The starting design was a helical minibinder of 64 residues, modelled with its second and third helices lying across the strands of a DUF3575 domain-containing protein from Flavobacterium. All structures and effects described here were predicted by a model, and real binding may differ.

Target sequence: MKKIILGLLLLPFISIAQNEESKEYKGEIKSNLFDLVVGKSFNVGYEHFLKGNQSVQFDVTLFDTYSYLDASELEKNGLIGLQASYNIYFSKSKKQHGFVFSPYLKYRLGKQEVVDYYNYDYNSNSYTQLTREYDLSGLEAGFGIGHKWLFNDKISLTLGSQIARNFSNSKEISDNYSDINFKAHVTLGFRL

Starting binder: EEEELESEFESALEKVDDSDDDDDDIIMPAIVIFVKSFFVDPNLYVSFFFKLVRVLLRRARRRR

On the binder's second helix, Ile27, Met28, Ile31, Phe34 and Val35 covered a hydrophobic patch made of target Ile88, Phe90, Phe101, Pro103 and Phe143. Binder Phe38 lay against target Phe143, Ile163, Ala164 and Arg165, and binder Asp24 formed a salt bridge with target Lys94. From the third helix, Tyr45 hydrogen bonded to the backbone of target Gly142, Phe49 covered target Pro103, Tyr104 and Leu105, and Val53, Leu56 and Leu57 met target Tyr86. Each step mutated the parent sequence, meaning the best binder found up to that point.

The first step, I31M/L52I, was predicted to weaken binding. Met31 kept target Phe90 and Phe101 but lost Ile88, and Ile52 gave up a faint contact with target Pro103. Binder Phe50 and Val53 also lost packing, which an extra hydrogen bond from binder Tyr45 apparently did not offset. The starting design remained the parent sequence.

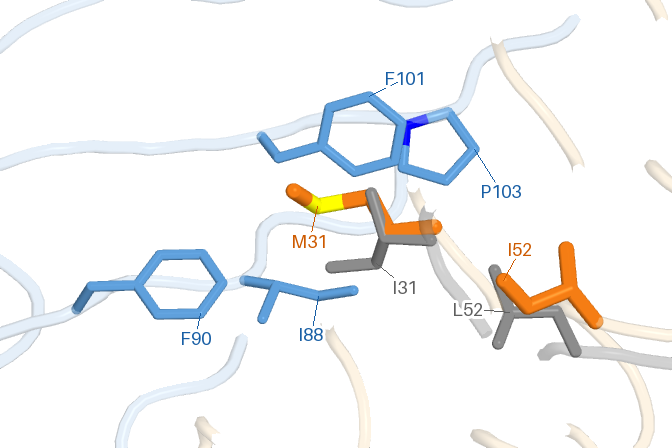
I31M/L52I near target Ile88, Phe90, Phe101 and Pro103, with old side chains gray, new ones orange and target residues blue. Here and below, any dashes link polar atoms that lie close in one sampled model; only those that persist from model to model count as bonds in the text.

F34E/L57E was expected to reduce affinity and was not kept. Binder Phe34 had rested on target Phe101 and Pro103, and binder Leu57 on target Tyr86, whereas the glutamates only grazed these partners. Trading hydrophobic packing for charge at both sites probably accounted for the loss.

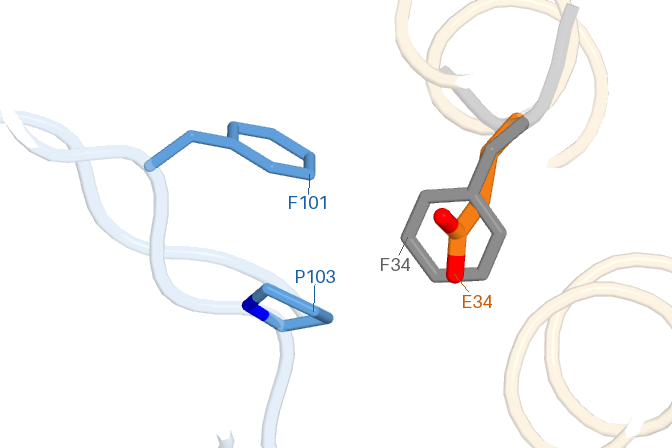
F34E beside target Phe101 and Pro103.

With F38K/P42V, the design was far less likely to bind, by the model, and was discarded. It could not be placed reliably, so its new contacts were unknown. Lysine may have been a poor substitute for the ring lying against target Phe143 and Ile163, and losing the proline beside target Arg165 and Phe167 may have altered the start of the binder's third helix.

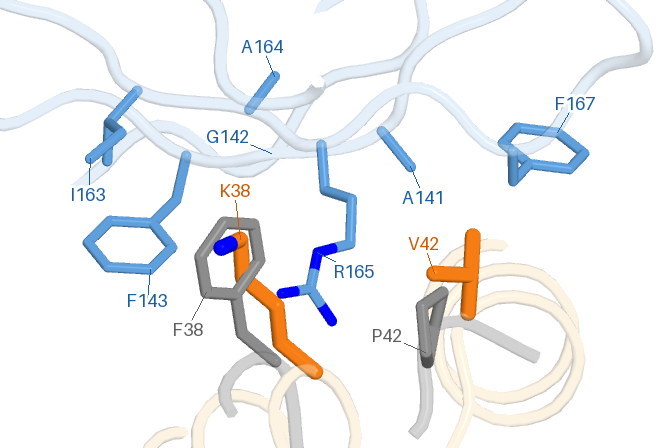
F38K/P42V with target Phe143, Ile163, Arg165 and Phe167.

Next came V35Y/L52M, which was predicted to weaken binding sharply and was dropped. No dependable binding arrangement emerged. Binder Val35 had fitted against target Phe101 and Phe143, where a much larger tyrosine might have been crowded, although its effect could not be separated from that of Met52.

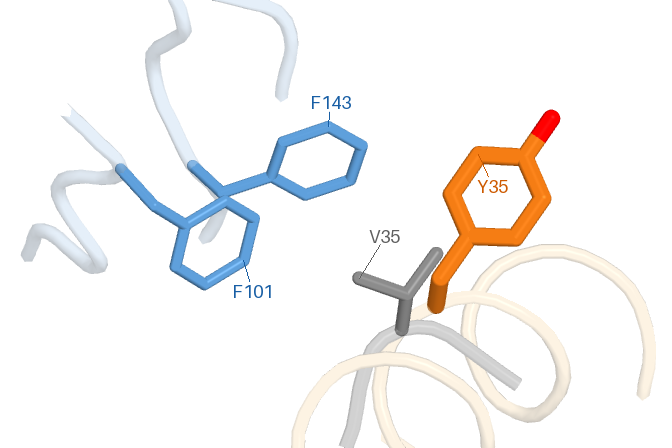
V35Y beside target Phe101 and Phe143.

F34E/A60S was expected to enhance affinity, and it became the parent sequence. Ala60 had only brushed target Leu50 and Lys51, while serine added a hydroxyl and hydrogen bonded to the Lys51 backbone. Glu34 again lost most of the phenylalanine's packing. The new bond plausibly outweighed that loss, but neither mutation was tested alone.

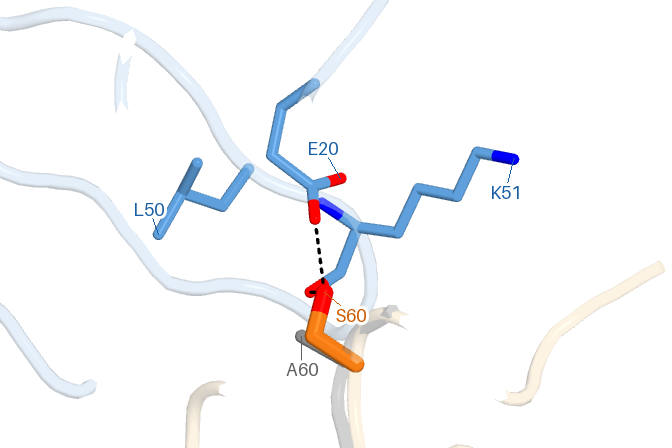
A60S near target Leu50 and Lys51, with the old binder laid onto the new pose.

The model rated Y45F/S60A much less likely to bind, so the parent sequence stood. Each mutation removed a hydroxyl from a residue that had hydrogen bonded to the target backbone, Tyr45 to Gly142 and Ser60 to Lys51. The variant had no trustworthy placement, suggesting that the binder at this stage relied on at least one of those bonds.

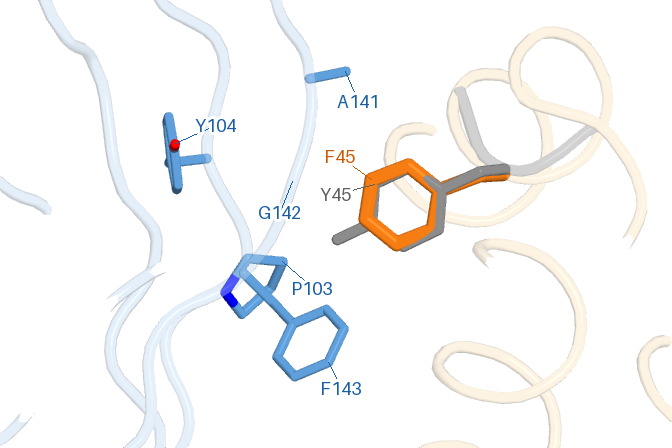
Y45F near target Ala141, Gly142 and Phe143.

V46F/F49D/L57Y/R63N was expected to reduce affinity greatly and was rejected. The model could not settle on a complex. Aspartate in place of binder Phe49 was a reasonable suspect, since burying a charge against target Pro103, Tyr104 and Leu105 would be costly. Larger rings beside target Phe167 and Tyr86 could also have interfered.

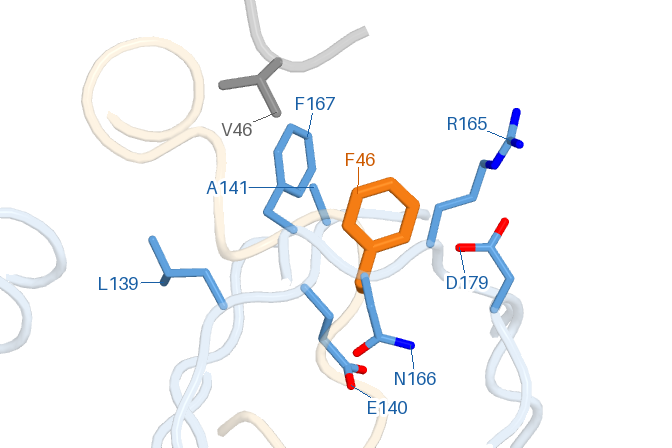
V46F near target Arg165 and Phe167, with the variant laid onto the earlier design's pose.

For V46L/F49H, the prediction was much weaker binding, and neither mutation was carried forward. Leu46 still met target Phe167, and His49 retained target Pro103 and Tyr104, but the smaller, more polar ring lost Leu105. Elsewhere, binder Ser60 lost its hydrogen bond and binder Phe38 its contact with target Gly142, so the cost may have been spread across the interface.

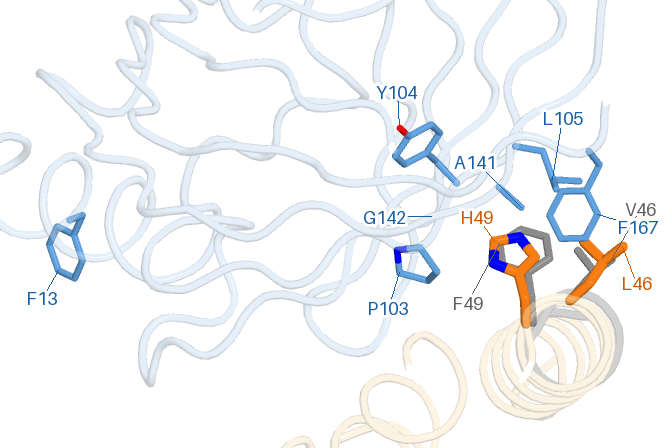
V46L/F49H with target Pro103, Tyr104, Leu105 and Phe167.

R63Q/R64Q made the design more likely to bind, by the model, and both glutamines entered the parent sequence. Arg63 had scarcely reached target Lys51, whereas Gln63 hydrogen bonded to the backbone of target Gly52. Gln64 lightly touched target Lys51, where the arginine had lacked any steady partner. Removing positive charges near that lysine may also have eased repulsion.

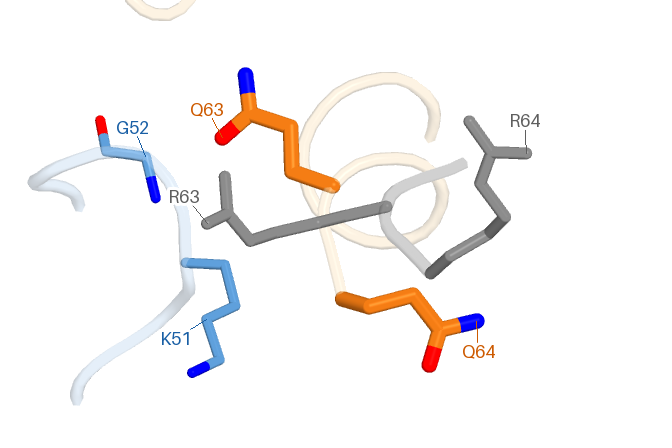
R63Q/R64Q beside target Lys51 and Gly52.

D22R/I31E/S60V/Q64M was predicted to weaken binding severely and was set aside. Without a reliable complex, only the old contacts offered clues. Glu31 brought charge to a position facing target Ile88, Phe90 and Phe101, Arg22 put a positive charge near target Lys94, and Val60 lacked the serine hydroxyl. Any of these could have contributed.

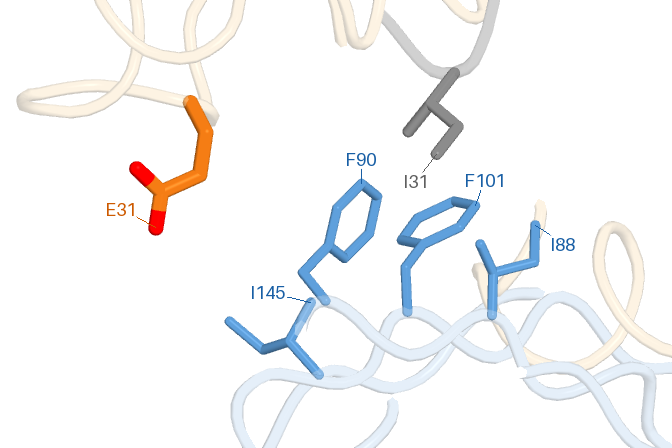
I31E near target Ile88, Phe90 and Phe101, with the variant laid onto the earlier design's pose.

The next step, E34Y/F49H/L52F/L56M, was predicted to strengthen binding and gave a new parent sequence. Tyr34 restored a ring against target Phe101, reached Phe143 and hydrogen bonded to the Gly142 backbone. His49 exchanged target Leu105 for Ala141 and bonded to the Tyr104 backbone. Phe52 covered target Ile88 and Pro103, where leucine had made no lasting contact, and Met56 kept target Tyr86 and Ile88 while adding a backbone hydrogen bond to Tyr86.

Together these gains seemed to outweigh several losses, including the salt bridge from binder Asp24. His49 had earlier appeared, without its hydrogen bond, in a variant that fared badly, so its value may have depended on its neighbours.

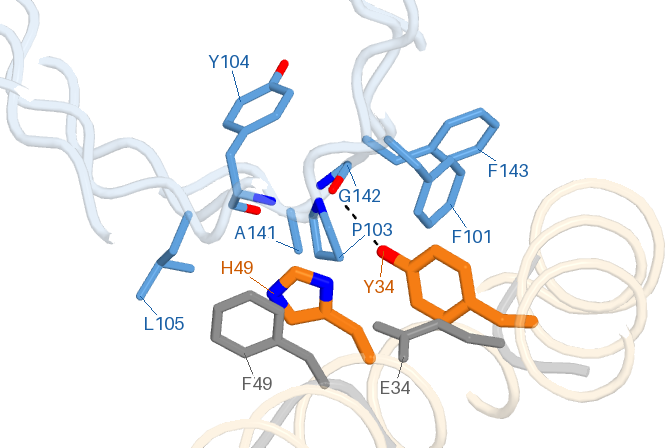
E34Y/F49H with target Phe101, Pro103, Tyr104, Gly142 and Phe143.

F38W/S60A was expected to reduce affinity, leaving the parent sequence unchanged. Trp38 kept the phenylalanine's partners, including a backbone hydrogen bond to target Arg165. Binder Ser60 by now only skimmed target Leu50 and Tyr86, as did Ala60. The contacts did not explain the decline.

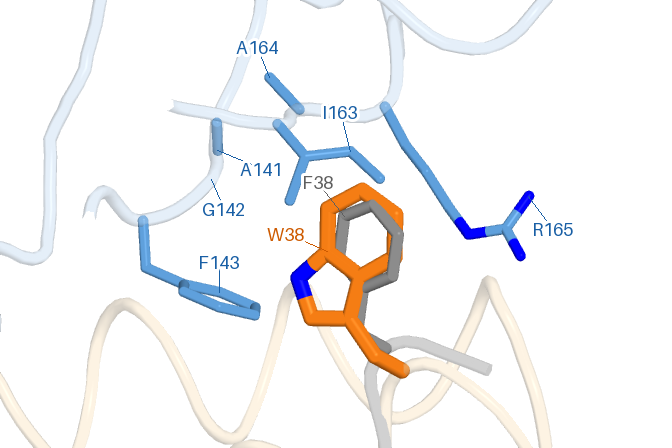
F38W against target Phe143, Ile163, Ala164 and Arg165.

Y45F/V46L left predicted binding about the same and was not adopted. Phe45 lost the hydrogen bond to target Gly142 but kept its packing and added Phe143. Leu46 stayed on target Phe167, although binder Phe50 lost contact with it. The Tyr45 hydroxyl appeared dispensable here, perhaps because binder Tyr34 now also bonded to target Gly142.

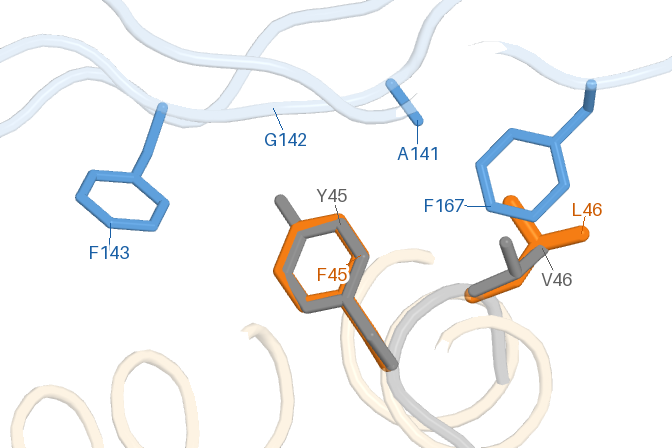
Y45F/V46L with target Ala141, Gly142, Phe143 and Phe167.

After F39G/F52L, the design was less likely to bind, by the model, and the parent sequence was retained. Leu52 lost target Ile88 and hardly reached Pro103, consistent with a useful role for the larger ring. Binder Phe39 had made only a glancing contact with target Arg165, but glycine lost even that and could also have destabilized the helix.

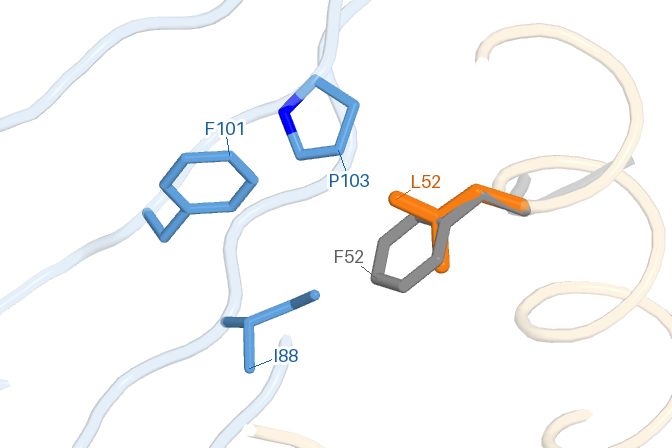
F52L near target Ile88, Phe101 and Pro103.

F39N/L57T brought a large drop in expected affinity and was discarded. The model found no convincing placement. Threonine, being shorter and more polar than leucine, may have covered target Tyr86 poorly, and both new residues tend to favor helices less than those they replaced.

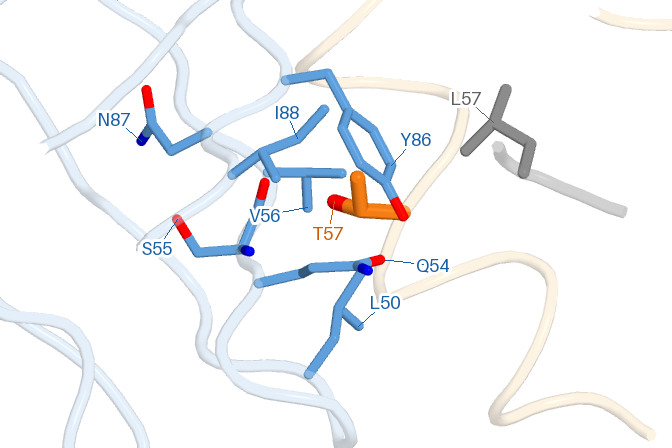
L57T near target Leu50, Tyr86 and Ile88, with the variant laid onto the earlier design's pose.

I27E/H49F/L57F/Q64G was predicted to weaken binding greatly and was not kept. Phe49 regained target Leu105 but gave up Ala141 and the bond to Tyr104. Phe57 packed against target Leu50 instead of Tyr86, to which it made a backbone hydrogen bond, while Glu27 and Gly64 made only marginal contacts. The binder shifted, its Asp24 leaving target Phe90 and its Phe50 leaving target Phe167, and no single mutation could be blamed.

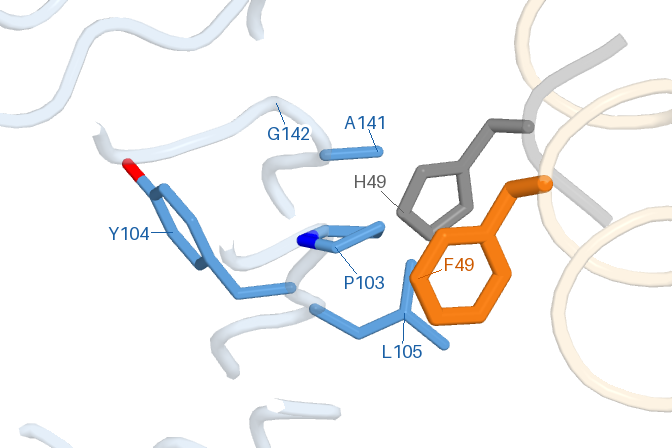
H49F beside target Pro103, Tyr104, Leu105 and Ala141.

The best design overall carried F34Y/F49H/L52F/L56M/A60S/R63Q/R64Q relative to the start. It had a confidently modelled interface and was predicted to bind far more strongly than the starting design.

Final binder: EEEELESEFESALEKVDDSDDDDDDIIMPAIVIYVKSFFVDPNLYVSFHFKFVRVMLRRSRRQQ

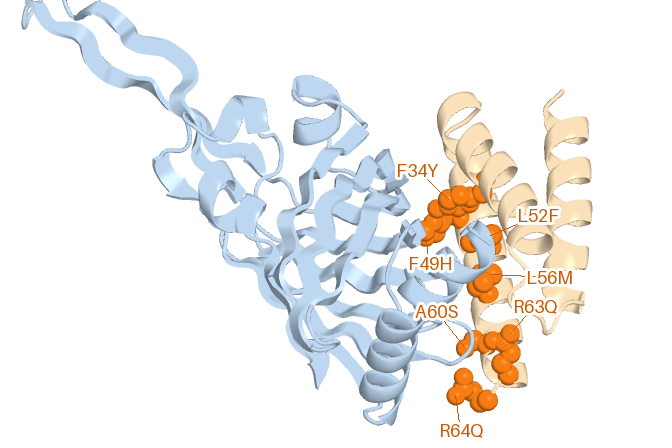
The final complex, with the target pale blue, the binder pale orange and side chains that differ from the start as orange spheres.

For this target, the predictions favored broad hydrophobic coverage of the strands, supported by hydrogen bonds to the backbone. On the binder's second helix, that meant nonpolar Met28, Ile31 and a compact Val35 over target Phe90, Phe101 and Phe143, with aromatic Tyr34 and Phe38 alongside. On the third, it meant a ring at position 45, an aliphatic residue at 46 against target Phe167, Phe52 over target Ile88 and Pro103, and Met56 and Leu57 on target Tyr86. The favored polar residues reached the target backbone: binder Tyr34 at Gly142, binder His49 at Tyr104 given suitable neighbours, and a neutral binder Gln63 at Gly52.

The predictions generally disfavored variants with charge at binder positions 31, 38 or 49, extra bulk at 35 or 38, or replacements for Phe39 or Leu57. Because every mutation came with others, these preferences were best supported as combinations and remained inferences for any single residue.